Interviewer: What surface does this antibody Fv cover?

Designer: A largely helical face of an acyl carrier protein from the Terrabacteria group. It is rich in glutamate and aspartate, with hydrophobic side chains exposed among the acids. The structures are computed rather than measured, as is every verdict on whether a mutation raises, lowers or preserves binding.

Interviewer: The target sequence is: MENKKIMVGEVIKLISEVCEIPEEKISGKSNLTTDLELESLDIVTLISECEERYHITVPDKDIKTFQTVNDIVEYLNK

The starting heavy chain (HC) and light chain (LC) are: VH: EVQLVESGGGLVQPGGSLRLSCAASGYTISKYALHWVRQAPGKGLEWVGYNLLRIGETNYNEKFKGRFTISSDKSKNTAYLQMNSLRAEDTAVYYCSRIGLKHPLAYWGQGTLVTVSS VL: DIQMTQSPSSLSASVGDRVTITCRASQAIYQRLAWYQQKPGKAPKLLIYSASKLHTGVPSRFSGSGSGTDFTLTISSLQPEDFATYYCQEYYNSSVTFGQGTKVEIK

A model of the two together, with the target as the first chain:
């Protein structure tokens, strides 16, 4: 099967699972640090889980570019 | 499957040093925080610290700063706990543990015993 | 630093009893609390995460509740294999603190 486009809803569910934030408090526009109050440990853990779940590799330098939930969604759909 | 195996425990005299190893398999050690937790005989669990190699972050229980150093070697998929200036109260079983999906410590090694005695 | 206080430090109970253990945080930690079971000579075993969610393979007689600062682990009908020491642990932010433990012994 071809790879499906990853929807913002899927990433919201993953963030909710990994970071223990209610889904209703997360949107594509949410800023990871200022809106969701995530620390570096949370963000790195989230990205590591994305790598496992979506079978991708995210270079360490690209982790620092993620500011919003949509940034992650767009990266996963490259 | 994720597995963690501690080694390097043993008998050491006060003032001595010891390096513990935690060999990881089933995942890449740099991708998740790896914690050290100790337990003195008959006592509770005490957090020592963690290392998240991917971002070079190490965090310690303030009690151990200056004496204990946590590090990792990605090429060997192994974490280390370097313990210096050991005292009798450092006698404990030392566990390494990795977080699970939800951040709690879901994966544990079997522990390695360190005995500090003259 | 967050302090975690467990109560009681030990208890005696019979098979079939309902057992309740409490854990109190010195500040709000929301739902970021875990419970562990440890038997002598063994590594701790994760039971509950997110205050109330059972880890895979944990029997349904275990349950967790609470949020904020006050948390409870309940064993609805104690079994012989449940005699052990139980620890709560906060994972709020990147620091880690365990409660001092509660030993559940056979009466």
């Amino acid at each position: 099967m071809e790879n499906k486009k990853i929807m913002v809803g899927e990433v919201i569910k993953l963030i909710s699972e990994v970071c223990e934030i209610p889904e209703e408090k997360i949107s594509g526009k949410s800023n990871l640090t200022t809106d969701l109050e995530l620390e570096s440990l949370d963000i790195v853990t989230l990205i590591s889980e994305c790598e496992e779940r979506y079978h991708i590799t995210v270079p360490d330098k690209d982790i620092k570019t993620f500011q919003t939930v949509n940034d992650i969604v767009e990266y996963l759909n490259k | 499957e994720v597995q963690l195996v501690e080694s390097g425990g043993g008998l050491v005299q006060p003032g001595g040093s010891l390096r513990l190893s935690c060999a990881a398999s089933g995942y890449t050690i740099s991708k998740y925080a790896l914690h050290w937790v100790r337990q003195a005989p008959g006592k509770g669990l005490e957090w020592v610290g963690y290392n998240l190699l991917r971002i070079g972050e190490t965090n310690y229980n303030e009690k151990f700063k200056g004496r204990f150093t946590i590090s990792s070697d990605k090429s060997k998929n192994t974490a280390y706990l370097q313990m210096n200036s050991l005292r009798a109260e450092d006698t404990a079983v030392y566990y390494c543990s990795r977080i699970g999906l939800k951040h709690p410590l879901a994966y544990w090694g079997q522990g390695t015993l360190v005995t500090v005695s003259s | 630093d967050i302090q975690m206080t467990q109560s009681p430090s030990s208890l005696s109970a019979s098979v079939g009893d309902r057992v309740t253990i409490t854990c109190r945080a010195s500040q709000a930690i929301y739902q970021r609390l875990a419970w562990y079971q440890q038997k002598p000579g063994k590594a701790p075993k994760l039971l509950i995460y997110s205050a109330s969610k059972l880890h895979t393979g944990v029997p349904s007689r275990f349950s967790g509740s609470g949020s904020g600062t006050d948390f409870t682990l309940t064993i609805s009908s104690l079994q012989p294999e449940d005699f052990a020491t139980y620890y709560c642990q906060e994972y709020y932010n990147s620091s880690v603190t365990f409660g001092q433990g509660t030993k559940v012994e056979i009466k």

Numbering runs sequentially along each chain. How do they meet?

Designer: HC Leu52 and Ile55 lie against the target's Val44. HC Arg54 forms salt bridges with target Glu51 and Asp60, CDR-H3 reaches from target Glu17 to Glu49, and the LC gathers around target Glu20 and Glu39. Each round is compared with the parent, the best design so far.

Interviewer: Does HC Ile55Val/Ile99Asn/Leu101Tyr weaken or strengthen the grip?

Designer: It is predicted to strengthen it, and becomes the parent. In CDR-H2, HC Val55 keeps target Val44 but lets go of Ser40. In CDR-H3, Asn99 only grazes target Thr45, where isoleucine packed, and Tyr101 takes over leucine's contacts with target Val18 and Glu49. LC Ser94 gains a backbone hydrogen bond to target Glu39. A ring with a polar tip plausibly suits this mixed patch, but no single mutation can take the credit.

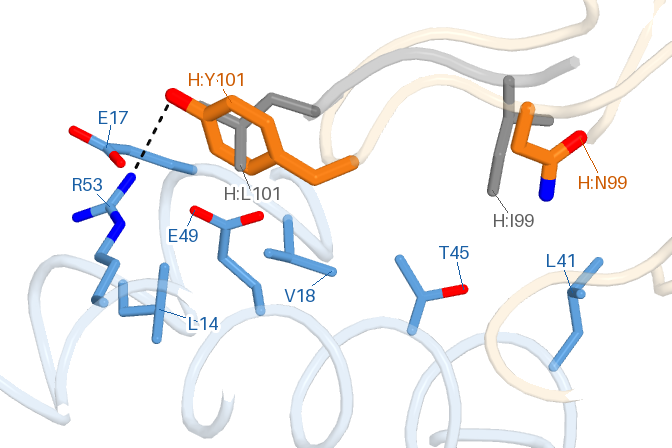
HC Leu101Tyr and Ile99Asn near target Val18, Thr45 and Glu49, with old side chains gray, new ones orange and target residues blue. Only one of the repeated predictions is pictured each time, with dashes for its possible hydrogen bonds; the description keeps to bonds found in a majority of the models.

Interviewer: Suppose I introduce HC Ala33Gly. What happens to binding?

Designer: Predicted binding stays put, and so does the parent. This CDR-H1 position just brushes target Leu41 with or without its methyl group. HC Lys31 adds packing on target Ser48, to no evident benefit.

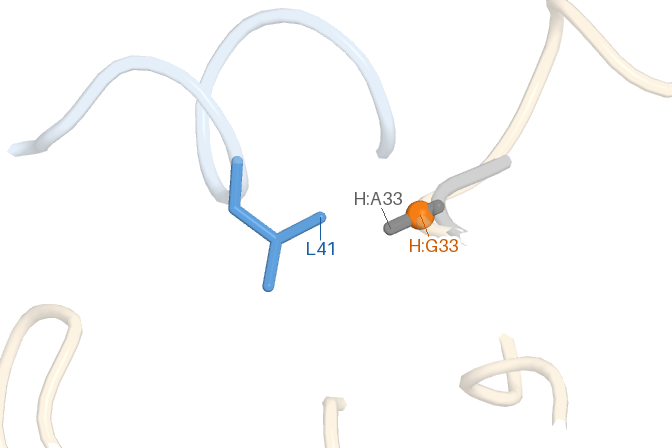
HC Ala33Gly beside target Leu41.

Interviewer: Does HC Arg54Tyr/Tyr101Val make the binder stickier?

Designer: No, far less sticky in the prediction, so it is dropped. In the parent, HC Arg54 pairs with target Glu51 and Asp60, hydrogen-bonds to Ser48 and the Val58 backbone, and packs on Val44 and Ile63. HC Tyr101 covers target Val18 and Glu49. The variant cannot be placed reliably, so its contacts are unknown. Losing the charge, the ring or both could be responsible.

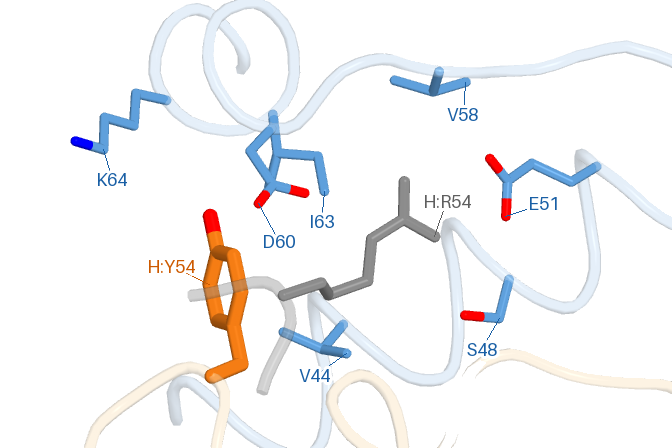
HC Arg54Tyr with target Val44, Ser48, Glu51, Asp60 and Ile63.

Interviewer: Is HC Gly100Leu likely to gain or lose affinity?

Designer: It is expected to gain, and we carry it forward. The leucine itself only skims target Thr45 and Glu49. Elsewhere, HC Tyr101 gains a hydrogen bond to target Glu17, and HC Tyr50 and LC Ser94 settle against target Leu41, though LC Arg32 loses a salt bridge to target Asp42. Replacing a flexible glycine may steady CDR-H3 and help position its neighbours.

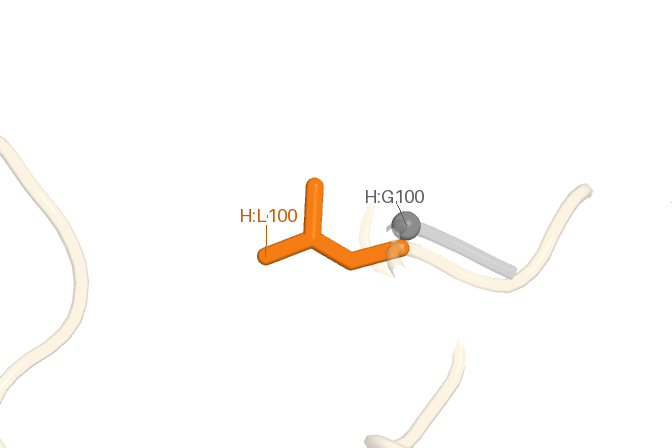
HC Gly100Leu, with no target residue near enough to be drawn.

Interviewer: Would you expect HC His103Pro to be affinity-enhancing or affinity-reducing?

Designer: Enhancing, by the prediction, and it is the new parent. The histidine packs against target Glu20 and hydrogen-bonds to it, while proline keeps only the packing. The contacts therefore don't explain the gain. Proline restricts the backbone, which might hold CDR-H3 in a suitable shape.

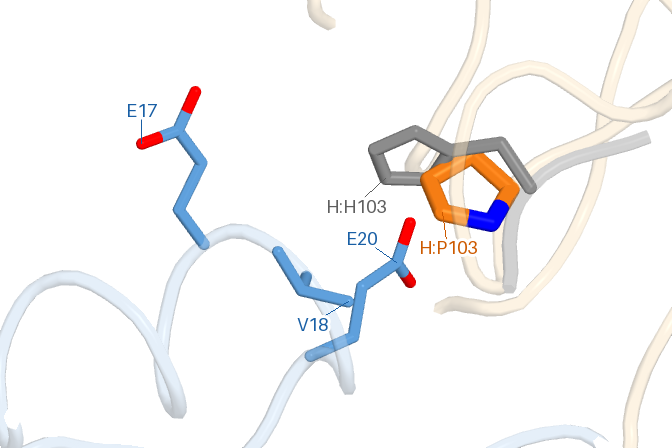
HC His103Pro near target Glu17, Val18 and Glu20.

Interviewer: Should HC Arg54Tyr on its own be considered a gain-of-binding variant?

Designer: No, it loses predicted binding, and arginine stays. Tyrosine retains packing on target Val44 and Ile63 and the hydrogen bond to the Val58 backbone. It merely rests against target Asp60, however, and the salt bridges and the bond to Ser48 disappear. HC Lys31 also loses a salt bridge to target Glu52. A neutral ring apparently cannot replace a positive charge between these acids.

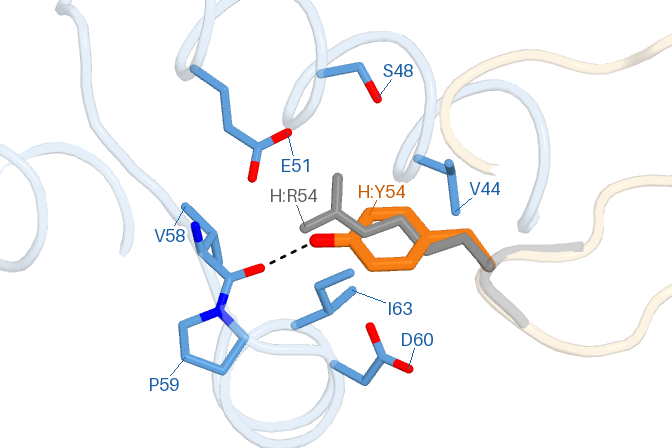
HC Arg54Tyr among target Val44, Glu51, Val58, Asp60 and Ile63.

Interviewer: What does HC Leu52Met/Asn99His do to the grip?

Designer: It weakens the modelled grip, so the parent stands. Methionine covers target Leu41 and Val44 as leucine does, and histidine stays at the fringe of Thr45. The differences lie elsewhere: HC Arg54 slips off target Ile63, HC Glu57 loses its hydrogen bond to target Ser40, and LC Arg32 shifts its bond from the target's Glu20 backbone to that of Cys19. Either mutation could be unsettling the fit.

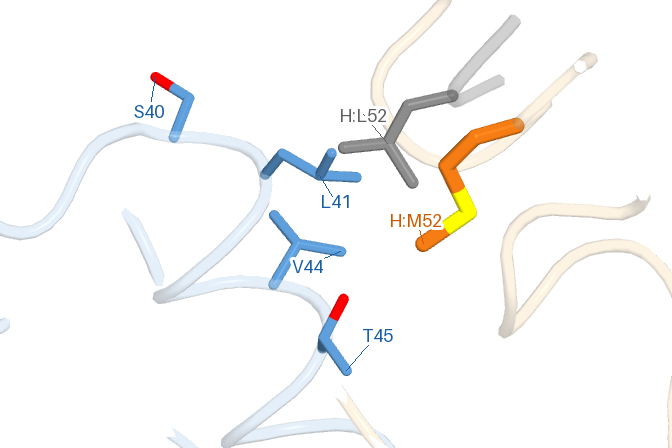
HC Leu52Met against target Ser40, Leu41, Val44 and Thr45.

Interviewer: And if I combine HC Leu52Phe/Leu53Pro with LC Ser94Lys?

Designer: Predicted binding falls sharply, and none is kept. HC Phe52 still sits on target Leu41 and Val44, and HC position 53 makes no lasting contact either way. LC Ser94, in CDR-L3, hydrogen-bonds to target Glu39 and packs on Leu41, whereas lysine hardly reaches Glu39. HC Arg54 again leaves target Ile63, and HC Glu57 releases Ser40. The lost serine bonds or a distorted CDR-H2 could explain it.

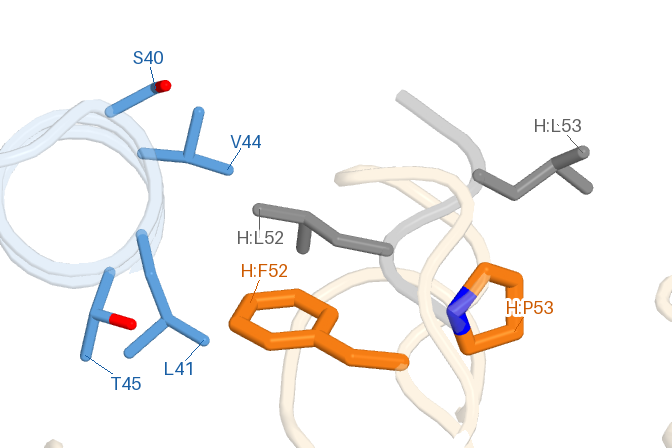
HC Leu52Phe and Leu53Pro near target Leu41 and Val44.

Interviewer: Does HC Ala33Gly make the present parent stickier?

Designer: No, it is computed to be about equally sticky, so alanine remains. Contact with target Leu41 stays marginal. HC Lys31 picks up packing on target Ser48, and HC Leu52 on target Ser40, but added contacts need not mean a better design.

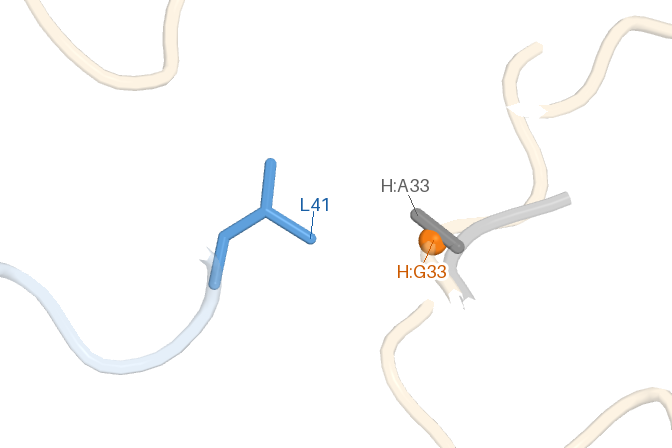
HC Ala33Gly next to target Leu41.

Interviewer: Pair HC Ala33Gly with LC Gln31Lys. Does affinity rise or fall?

Designer: Likely neither: predicted affinity holds, and the parent is unchanged. HC Gly33 still only grazes target Leu41. LC Lys31, in CDR-L1, is as peripheral to target Glu20 as the glutamine. A positive charge near an acid seems to offer little when no salt bridge forms.

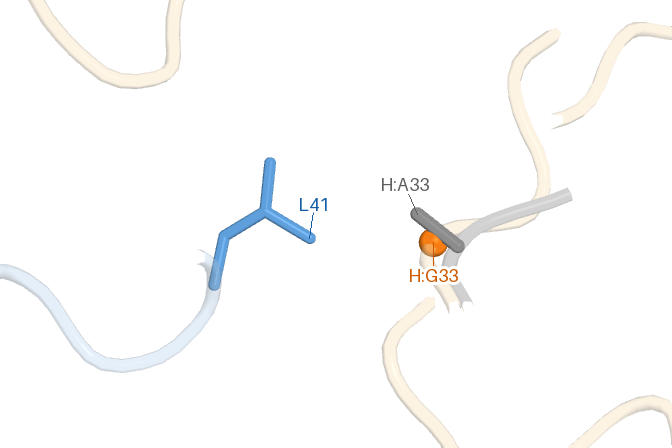
HC Ala33Gly and the nearby target Leu41.

Interviewer: Is HC Ile29Val/Pro104Val expected to enhance or reduce affinity?

Designer: It is expected to enhance it, and this becomes the parent. Neither position, in CDR-H1 and CDR-H3 respectively, touches the target steadily before or after. HC Lys102 gains packing on target Glu20 and HC Pro103 on target Leu41, while Lys102 gives up a backbone hydrogen bond with target Val18 and LC Ser94 leaves Leu41. The benefit is presumably indirect, through loop shape, and cannot be assigned to either valine.

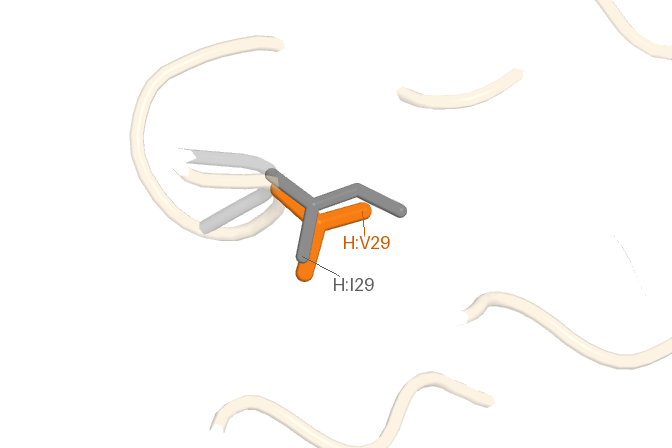
HC Ile29Val, with no target residue within drawing range.

Interviewer: Would HC Tyr50Ser/Arg54Phe/Lys102Asp count as a gain of binding?

Designer: No, the predicted loss is large, and we set it aside. In the parent, HC Tyr50 covers target Leu41, HC Arg54 bridges target Glu51 and Asp60, and HC Lys102 pairs with target Asp42 while lying along Cys19 and Glu20. No trustworthy complex emerges for the variant. Stripping positive charges and adding a negative one probably suits this acidic face poorly, though the lost tyrosine may matter too.

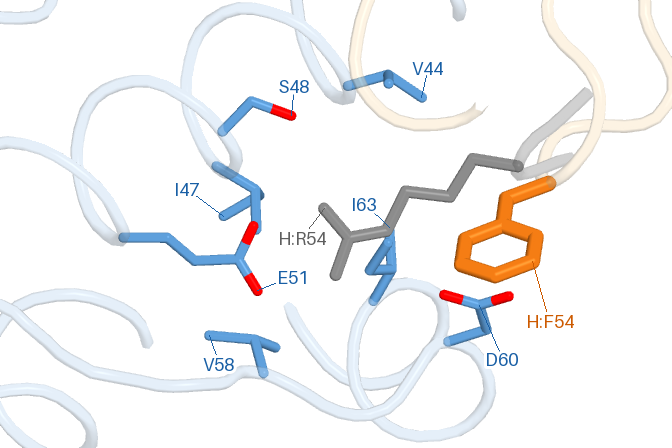
HC Arg54Phe, overlaid on the earlier design's pose, near target Val44, Glu51, Asp60 and Ile63.

Interviewer: Does HC Tyr101Glu loosen or tighten the grip?

Designer: It loosens it greatly in the model, so tyrosine stays. The ring packs on target Glu17, Val18 and Glu49, and the tyrosine hydrogen-bonds to Glu17 and Arg53. Glutamate makes only glancing contact with target Val18 and Thr45, and HC Asn99 loses a hydrogen bond to Thr45. This lone mutation removes a broad packing surface and likely adds repulsion from the neighbouring acids.

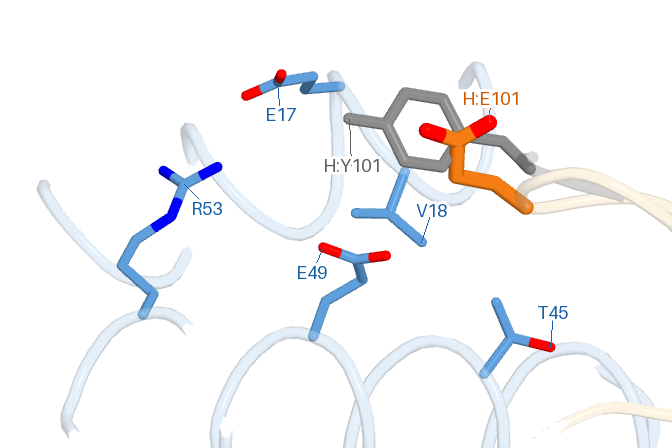
HC Tyr101Glu with target Glu17, Val18, Thr45, Glu49 and Arg53.

Interviewer: What happens with HC Leu52Pro/Arg54Gly plus LC Arg32Tyr?

Designer: Predicted binding drops steeply, and the parent is retained. HC Pro52 and Gly54 have no stable contact, abandoning the target's Leu41, Val44 and the acids that arginine engages. LC position 32 remains peripheral, near target Cys19 and Glu20. The binder shifts, and HC Lys31 loses target Ser48 and Glu51. New hydrogen bonds, such as HC Tyr101 to target Glu49, evidently do not compensate.

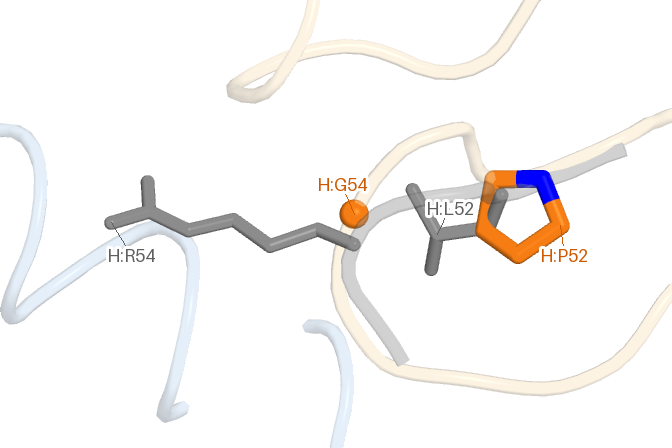
HC Arg54Gly and Leu52Pro, with the old binder overlaid on the new pose and no target residue close enough to draw.

Interviewer: Is the binder stickier with HC Leu52Ile/Arg54Phe and LC Ser94Tyr?

Designer: No, it is predicted to be much less sticky, and is discarded. HC Ile52 preserves leucine's contacts. HC Phe54 rests on target Asp60, Ile63 and Lys64 with none of arginine's polar bonds. LC Tyr94 trades serine's hydrogen bonds to target Glu39 for packing and a bond to Asp42, and HC Tyr32 loses target Thr45 and Glu49. The result fits a need for arginine, although these mutations cannot be separated.

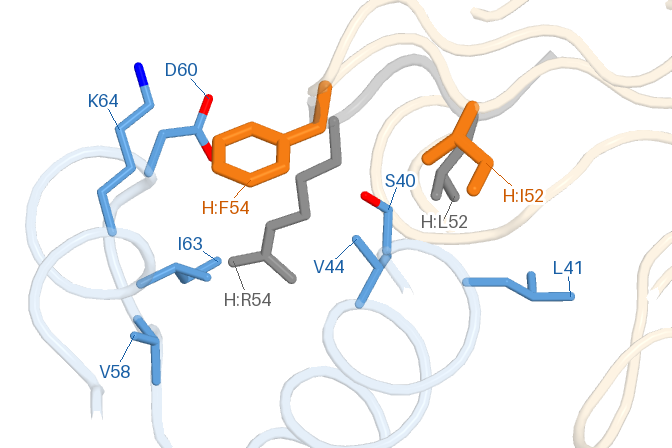
HC Arg54Phe and Leu52Ile near target Leu41, Val44, Asp60 and Ile63.

Interviewer: Is LC Asn93Lys likely to gain or lose affinity?

Designer: Neither, as predicted affinity is about level, and asparagine stays. This CDR-L3 position goes from brushing target Glu39 to packing against it, but forms no salt bridge. Again, a peripheral lysine seems to add little.

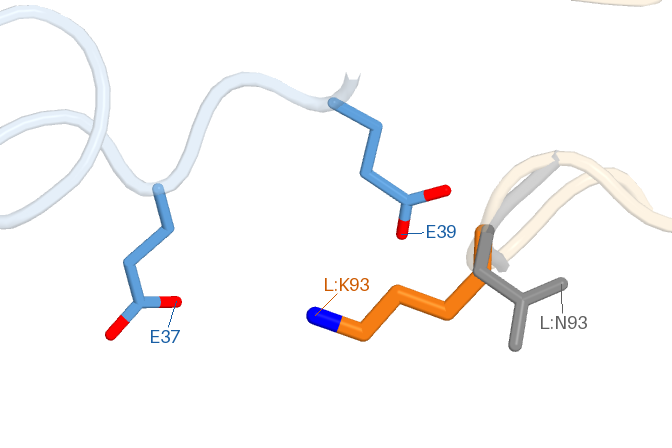
LC Asn93Lys near target Glu37 and Glu39.

Interviewer: Which design comes out best overall?

Designer: The one carrying HC Ile29Val/Ile55Val/Ile99Asn/Gly100Leu/Leu101Tyr/His103Pro/Pro104Val, with the LC unchanged. It is predicted to bind far better than the starting design, with a confidently modelled interface.

Its sequence is: VH: EVQLVESGGGLVQPGGSLRLSCAASGYTVSKYALHWVRQAPGKGLEWVGYNLLRVGETNYNEKFKGRFTISSDKSKNTAYLQMNSLRAEDTAVYYCSRNLYKPVLAYWGQGTLVTVSS VL: DIQMTQSPSSLSASVGDRVTITCRASQAIYQRLAWYQQKPGKAPKLLIYSASKLHTGVPSRFSGSGSGTDFTLTISSLQPEDFATYYCQEYYNSSVTFGQGTKVEIK

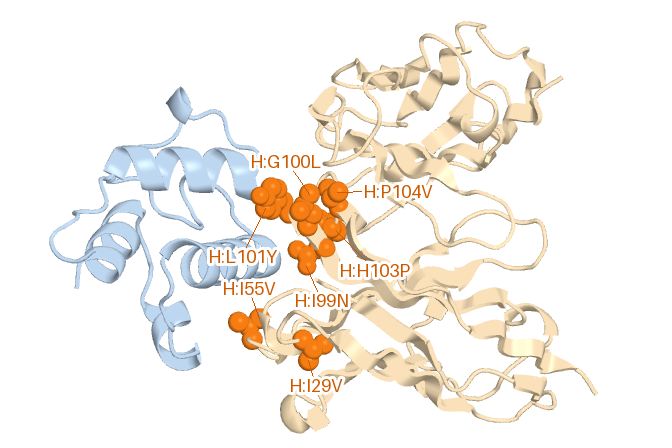
The whole final complex, with the target pale blue, the binder pale orange and side chains that differ from the start as orange spheres.

Interviewer: So what does this target want from a binder?

Designer: The predictions favor positive charges placed where they actually pair: HC Arg54 between target Glu51 and Asp60, supported by HC Lys31 at Glu51 and HC Lys102 at Asp42. They favor tyrosine at HC 101, packing on target Val18 and bonding to Glu17 and Arg53. The target's Leu41 and Val44 take hydrophobic cover from HC Tyr50, Leu52, Val55 and Pro103. Polar side chains complete the interface, with HC Tyr32, Glu57 and Asn99 meeting target Glu49, Ser40 and Thr45, and LC Tyr91 and Ser94 meeting target Glu20 and Glu39. Leucine at HC 100 and proline at HC 103 are also preferred, perhaps for loop shape.

The predictions argue against replacing HC Arg54 or putting an acid at HC 101. Changes to HC Leu52 or LC Ser94 fare poorly too, though they appear only in combinations. Extra lysines at the rim bring no predicted gain.